Interviewer: The target is a Fido domain-containing protein from Companilactobacillus, with the sequence MKEYKIKYRKSTYQGVIYWTYRSDEEFKNLLRIMHRQLMEKFRIPKGASLSVFSKQVDASHGKIIAELDGMKFKQYLVVGVSTIYLNINDFIKFNSDSQKIFKESGVYGKYGVTDIGTLQYTVDNVKNSISFGKDICPTIISKASKYWYRTAYYQAFSNGNKRTGLLAAMVFLYLNFYIFDSRDVDIESDLYKKVSMNIANKKMSEYDVYAFIWNNVKYDIDRSTENFIMRGK

The starting minibinder is MIKESVVFIFFVILSILSDSFGDGVEELKKEIKELVKKGASFDELFDLILEFLDKNDGSEDLFKTIFSRFKR

Modelled complex:
Amino acid sequence: MKEYKIKYRKSTYQGVIYWTYRSDEEFKNLLRIMHRQLMEKFRIPKGASLSVFSKQVDASHGKIIAELDGMKFKQYLVVGVSTIYLNINDFIKFNSDSQKIFKESGVYGKYGVTDIGTLQYTVDNVKNSISFGKDICPTIISKASKYWYRTAYYQAFSNGNKRTGLLAAMVFLYLNFYIFDSRDVDIESDLYKKVSMNIANKKMSEYDVYAFIWNNVKYDIDRSTENFIMRGK
Amino acid sequence: MIKESVVFIFFVILSILSDSFGDGVEELKKEIKELVKKGASFDELFDLILEFLDKNDGSEDLFKTIFSRFKR
Repeated sequence: MKEYKIKYRKSTYQGVIYWTYRSDEEFKNLLRIMHRQLMEKFRIPKGASLSVFSKQVDASHGKIIAELDGMKFKQYLVVGVSTIYLNINDFIKFNSDSQKIFKESGVYGKYGVTDIGTLQYTVDNVKNSISFGKDICPTIISKASKYWYRTAYYQAFSNGNKRTGLLAAMVFLYLNFYIFDSRDVDIESDLYKKVSMNIANKKMSEYDVYAFIWNNVKYDIDRSTENFIMRGK
Repeated sequence: MIKESVVFIFFVILSILSDSFGDGVEELKKEIKELVKKGASFDELFDLILEFLDKNDGSEDLFKTIFSRFKR
């Protein structure tokens, strides 16, 4: 985490956080993730008191304030933006390209959508997630878990559903400024074996996928802050 | 000069390659792990993966798709 000096309305912020899905649940997740991430990054002793909370700045902007032992430690500008969703073409391209890793044409002959209705249902339910007055995936992480789970479980493609589900979840997280913590997840970790195979073998529920993602994510605040700076130019 | 977001991208890529090439990818994982530890650039990591794919008759189309979505 770099130390930025972002000025907005005569205050200085150490970074910028995008609120990409504007639900209360997503905002609470941002607070909890930032608390965990600050505790780890700055090696804050468990005996110290770190408080992470929010305030309104104006009609379109908020801030997240971290106080260490009652004293201001860090603050971050919060900017509401739109969720970057995946569409059907993204899934089709992920499936095709993950199957075409080999140049041999014979490997390509069993690709394609076999149940477009299942795929469309997944895409629609993640984007339009309010059903009977309840949000069925009220956070970015829960939306990612639904993409992964449904794609690996329900077999919308003739082949490569596990790979497609993995890609969809990871790309969606990245597009919405989440990444996995590289210190806690070895690059030798096998997401396919740990998650995608377990989904397909009915050993993990959608909630189990959510819990896996939750335990491994961090907010990519350097990228969101650099994105904010670039947009202001 | 390696951003955490770049390491994450390569982590996703290696997970897909591991499934496709099995044991043949283990040396690649070891090499990438060492380069990340030494602070290798994005271009160094990318070139290593492209060399692996070329030697194993693999396609770079997946990387182009992922990177096009990650670049704006």

Designer: All structures and outcomes here come from computed predictions, not from measurements of binding.

Interviewer: What does Lys33→Val + Asp54→Phe do to the binder?

Designer: It ranks lower than the start, with no reliable placement on the target. Lys33 forms a salt bridge with target Asp186, which valine cannot make, while Asp54 only grazes target Lys103. The lost charge pairing may matter, but neither mutation is tested alone.

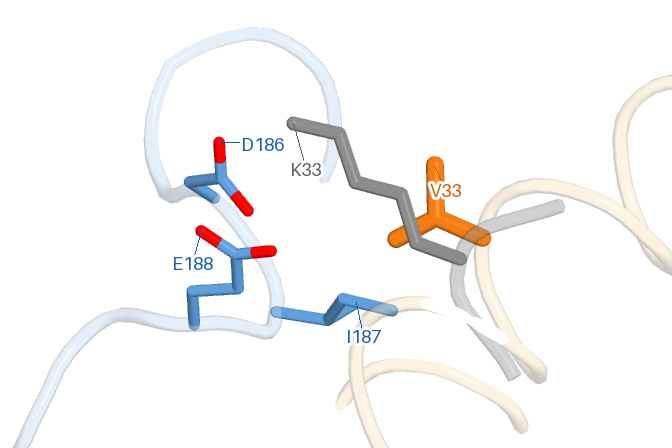
Lys33→Val, overlaid on the earlier pose near target Asp186, with the old side chain gray, the new one orange and target residues blue. These views use one predicted model apiece and draw its polar contacts as dashes; the discussion ignores those that don't recur across predictions.

Interviewer: And Lys3→Ser + Gly58→Lys?

Designer: That is predicted to be neutral, so the start remains the working design. Both positions lie in loops with at most glancing contact. Lys58 brushes target Ile101 and Lys103, much as glycine does.

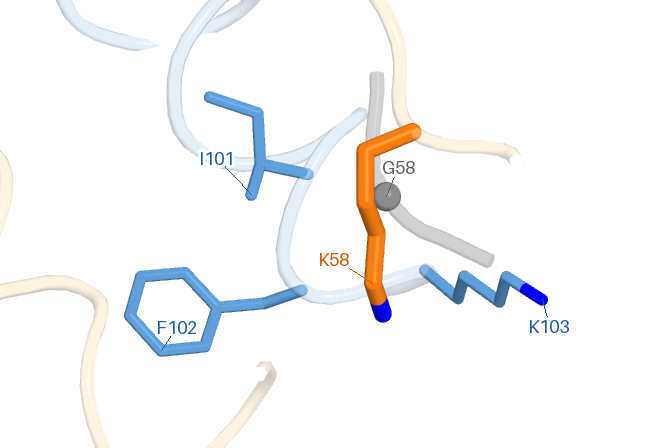
Gly58→Lys beside target Ile101, Phe102 and Lys103.

Interviewer: What about Gly58→Val + Ser59→Asp?

Designer: It underperforms in silico, and its pose is uncertain. Ser59 rests against target Ile101, and their backbones share a hydrogen bond. A charge may sit poorly beside that nonpolar side chain, though this design cannot separate the mutations.

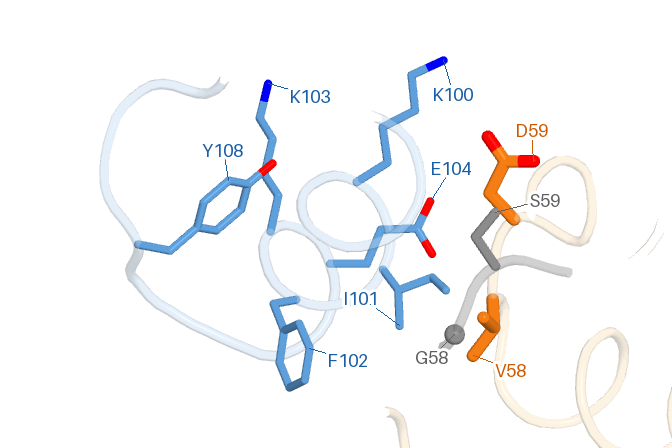
Gly58→Val and Ser59→Asp near target Lys100, Ile101 and Lys103.

Interviewer: How does Leu62→Trp + Thr65→Lys fare?

Designer: It is predicted to be deleterious, leaving no trustworthy pose. In the binder's fourth helix, Leu62 lies against target Asp97 and Ser98, while Thr65 touches target Lys93 and Phe94 and hydrogen-bonds to Asp97. Larger side chains may crowd this patch.

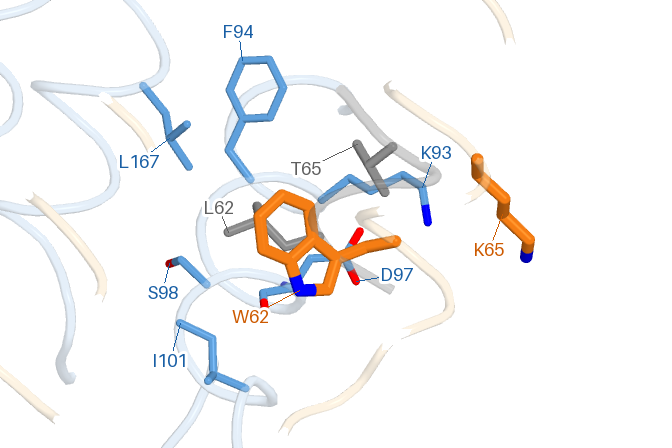
Leu62→Trp and Thr65→Lys, overlaid on the earlier pose near target Lys93, Phe94 and Asp97.

Interviewer: What happens with Asp57→Glu?

Designer: The design ranks lower and cannot be placed confidently. Asp57, in a loop, makes a backbone hydrogen bond with target Lys103 and sits near the like-charged Glu104. Glutamate's extra reach might worsen that repulsion or disturb the loop.

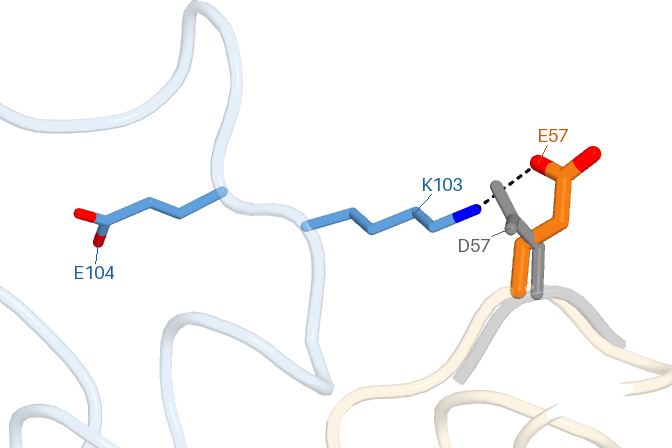
Asp57→Glu beside target Lys103 and Glu104.

Interviewer: And Ser59→Asp + Phe70→Trp?

Designer: This underperforms, with no dependable pose. Phe70 contacts target Val171 and Tyr174, where tryptophan may be too bulky. Both designs containing Asp59 rank lower, which makes it a suspect without isolating it.

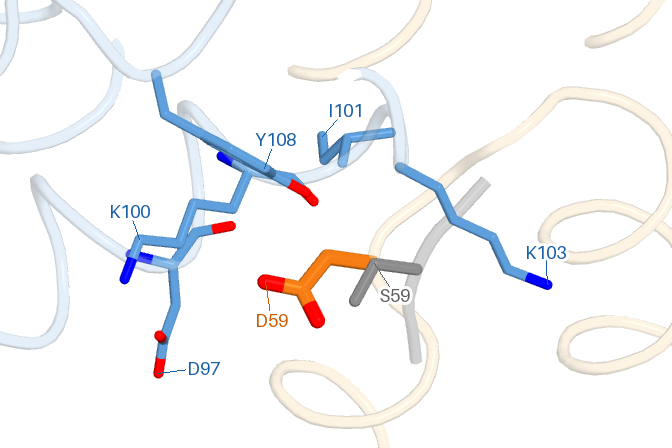
Ser59→Asp, overlaid on the earlier pose near target Asp97, Lys100 and Ile101.

Interviewer: What does Phe8→Leu do?

Designer: It is predicted to be deleterious, and the placement becomes unreliable. From the binder's first helix, Phe8 nestles among target Met170, Tyr174, Ile179 and Phe180. Leucine is also hydrophobic, but probably cannot fill that pocket as a broad, flat ring does.

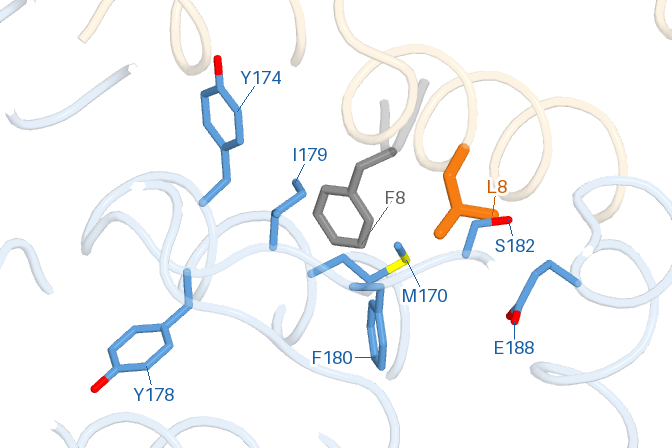
Phe8→Leu among target Met170, Tyr174, Ile179 and Phe180.

Interviewer: What about Ser20→Ala?

Designer: It outperforms the start by a wide margin and becomes the working design. Ser20, in the first helix, touches target Ile101 and Phe102 and hydrogen-bonds to target Arg163. Alanine gives up that bond but stays against Phe102, and binder Asp19 gains a hydrogen bond to target Tyr192. A methyl group plausibly suits these nonpolar neighbors better, and alanine also favors helices.

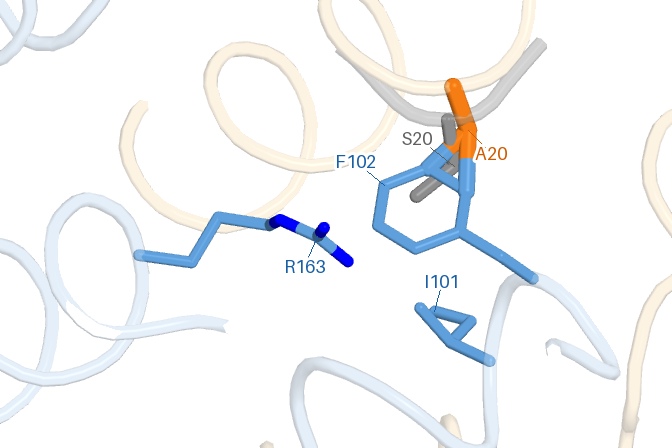
Ser20→Ala beside target Ile101, Phe102 and Arg163.

Interviewer: How does Phe11→Met compare with that?

Designer: It ranks far lower. Phe11, also in the first helix, lies against target Ser182 and Ile187. Methionine keeps only Ser182, and the bond from binder Asp19 to target Tyr192 disappears. A flexible chain seems a poor substitute for the ring's surface.

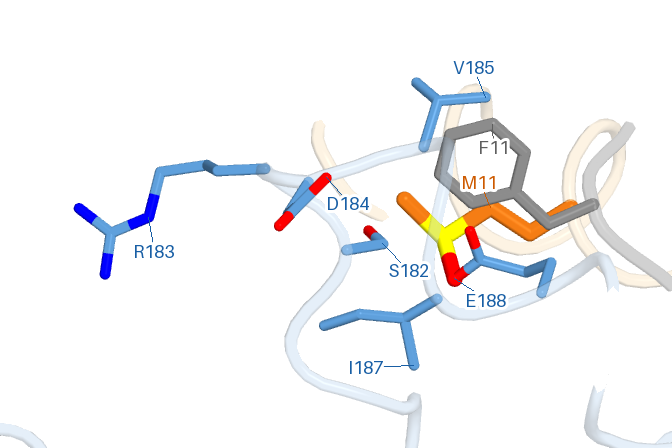
Phe11→Met near target Ser182, Val185 and Ile187.

Interviewer: And Leu17→Val + Lys29→Phe?

Designer: That is predicted to be strongly deleterious, with no credible pose. Leu17 reaches target Ile101, while Lys29, in the second helix, skims target Glu188 and Ser189. Valine is shorter and less suited to helices, and phenylalanine removes a positive charge near an acidic surface. Either could be responsible.

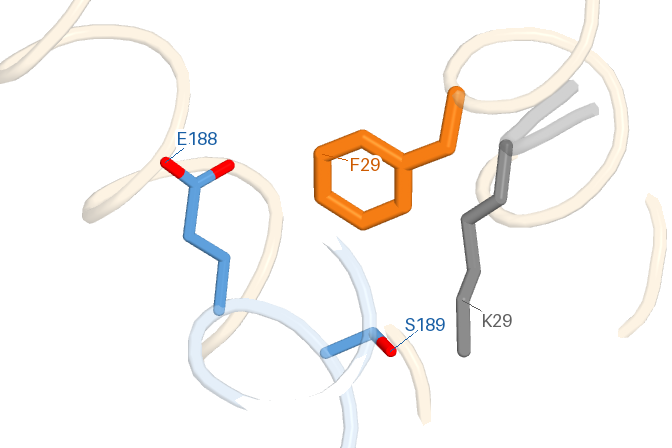
Lys29→Phe near target Glu188 and Ser189.

Interviewer: What comes of Ser18→Glu + Phe70→Ile?

Designer: The pair is predicted to be beneficial and joins Ala20 in the working design. Ser18 hardly reaches target Lys193, whereas Glu18 hydrogen-bonds to target Ser189, despite the like charge of nearby Asp190. Ile70 keeps target Tyr174 but loses phenylalanine's contacts with Leu167, Met170 and Val171. The new bond or a less crowded fit might help, but neither mutation can take the credit alone.

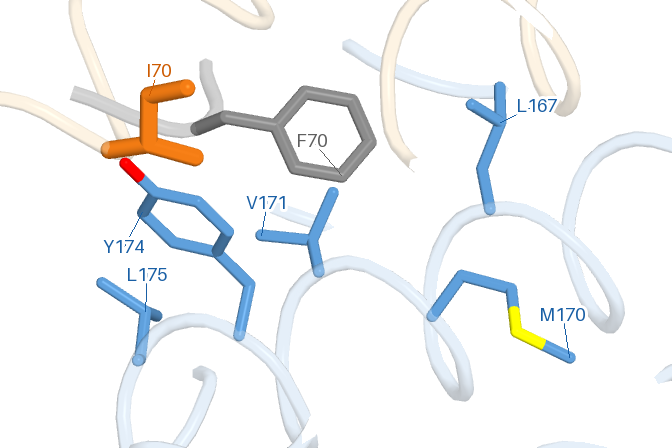
Phe70→Ile beside target Leu167, Met170, Val171 and Tyr174.

Interviewer: What about Asp43→Glu?

Designer: It ranks lower than the new working design. Neither residue, in the binder's third helix, makes lasting contact with the target, so the contacts do not explain this.

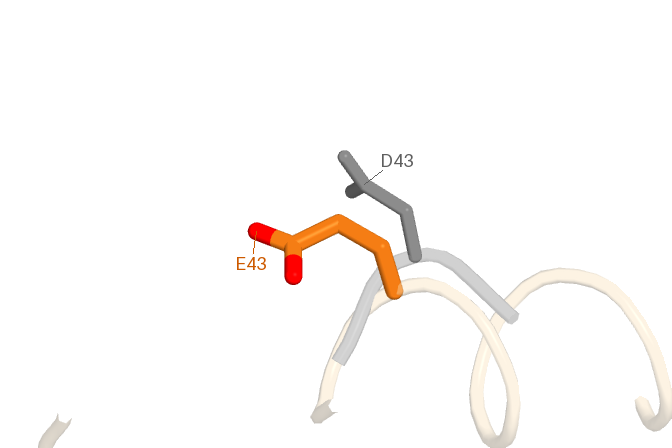
Asp43→Glu, with no target residue close enough to show.

Interviewer: And Phe11→Lys?

Designer: It underperforms in silico. Phe11 now spreads across target Ser182, Asp184, Val185 and Glu188. Lysine keeps Val185 and hydrogen-bonds to the backbone of target Asp186, but binder Asp19 loses its salt bridge with target Arg163. As with methionine, the ring's coverage appears to be missed, even though lysine's charge complements this acidic stretch.

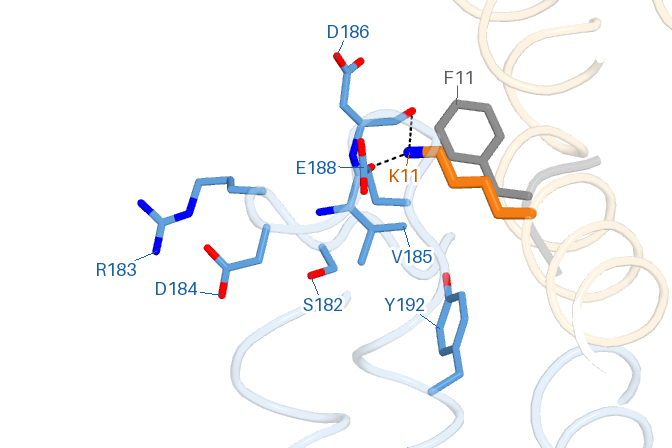
Phe11→Lys near target Asp184, Val185, Asp186 and Glu188.

Interviewer: How does Ser15→Ala fare?

Designer: It is predicted to be neutral and is not kept. In the first helix, serine touches target Ser189 and Tyr192, while alanine touches Glu188 and Leu191 instead. Either small side chain seems acceptable.

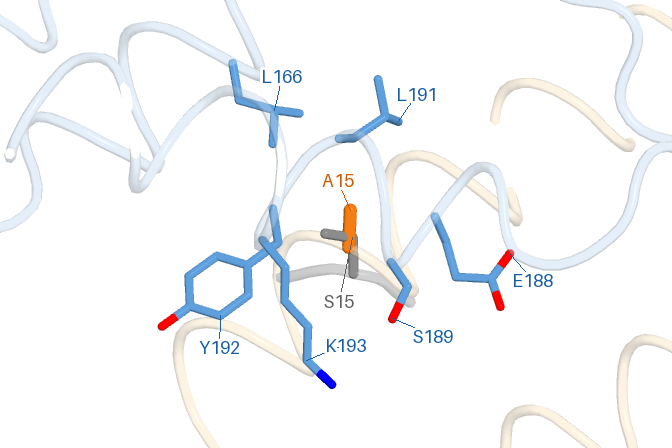
Ser15→Ala among target Glu188, Ser189, Leu191 and Tyr192.

Interviewer: What does Gly58→Val do by itself?

Designer: It ranks about level, so glycine stays. Valine turns a glancing contact with target Ile101 into packing, while binder Phe21 loses target Phe102. This tolerance adds to the suspicion of Asp59 in the earlier pair, although the working design has since changed.

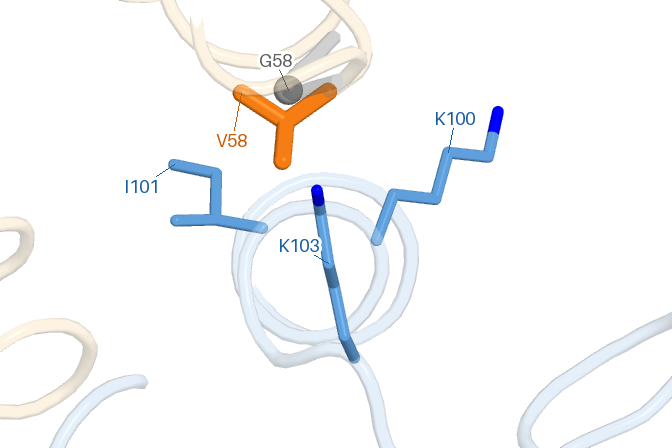
Gly58→Val beside target Lys100, Ile101 and Lys103.

Interviewer: And Glu4→Thr + Phe8→Leu?

Designer: The design underperforms heavily. Thr4 escapes Glu4's like-charge contact with target Asp181 but forfeits its salt bridge with target Lys218. Leu8 holds target Met170 and Phe180 while losing Tyr174 and Ile179. That fits leucine's earlier result, though threonine may share the blame.

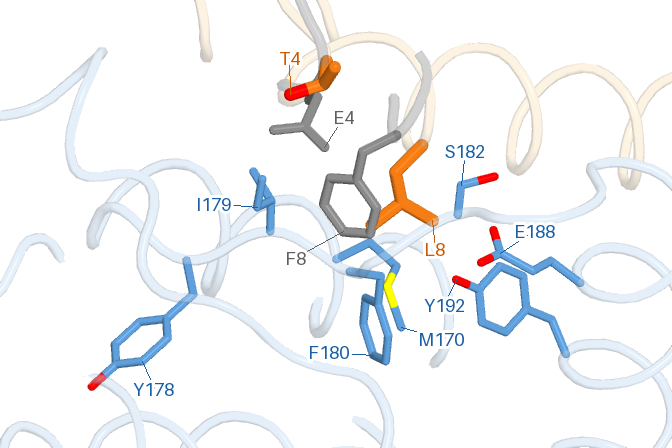
Glu4→Thr and Phe8→Leu near target Met170, Ile179 and Phe180.

Interviewer: What about Val12→Tyr?

Designer: It ranks much lower, and no convincing pose emerges. Val12 tucks against target Met170 and Tyr192 from the first helix, in a space probably too tight for tyrosine.

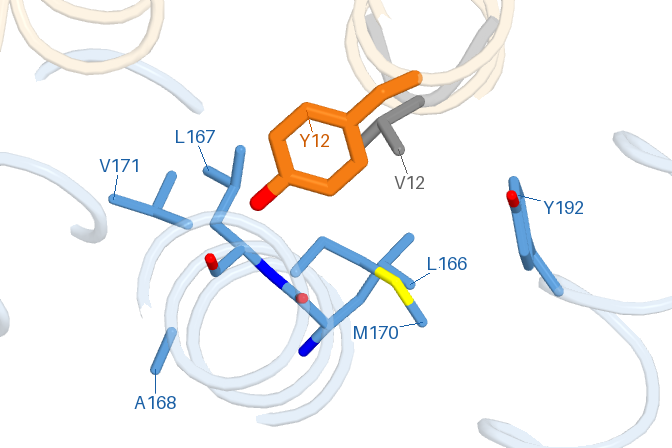
Val12→Tyr, overlaid on the earlier pose near target Leu167, Met170 and Tyr192.

Interviewer: Which design is best overall?

Designer: The one carrying Ser18→Glu + Ser20→Ala + Phe70→Ile. It ranks far higher than the start, and its interface is confidently predicted. Its sequence is MIKESVVFIFFVILSILEDAFGDGVEELKKEIKELVKKGASFDELFDLILEFLDKNDGSEDLFKTIFSRIKR

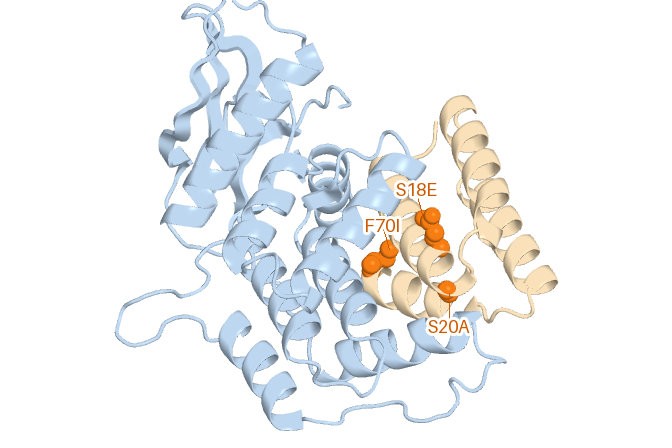
The final complex, with the target pale blue, the binder pale orange and the side chains that differ from the start as orange spheres.

Interviewer: So what does this target want from a binder?

Designer: The predictions favor a first helix with closely fitted nonpolar side chains. That means phenylalanine at 8 for the pocket around target Met170 and Phe180, phenylalanine at 11 over target Val185, compact valine at 12, and alanine at 20 against target Ile101 and Phe102. The fourth helix adds Leu62 and Thr65 around target Asp97, and Ile70 against target Tyr174, though isoleucine is supported only together with Glu18.

Around this core, the modelled complex pairs binder Glu4 with target Lys218, Asp19 with Arg163, and Arg69 with Asp90. Binder Lys29 and Lys33 meet target Asp186 and Asp184, and binder Glu18 hydrogen-bonds to target Ser189. Binder positions 15 and 58 tolerate the substitutions tried.

The predictions argue against replacing the rings at 8 and 11 with smaller or more flexible chains, putting a large ring at 12, or lengthening Asp57 or Asp43. With less certainty, since the evidence comes from paired mutations, they also disfavor a negative charge at 59, extra bulk at 62 and 65, and hydrophobic replacements for the lysines facing the target's acidic stretch.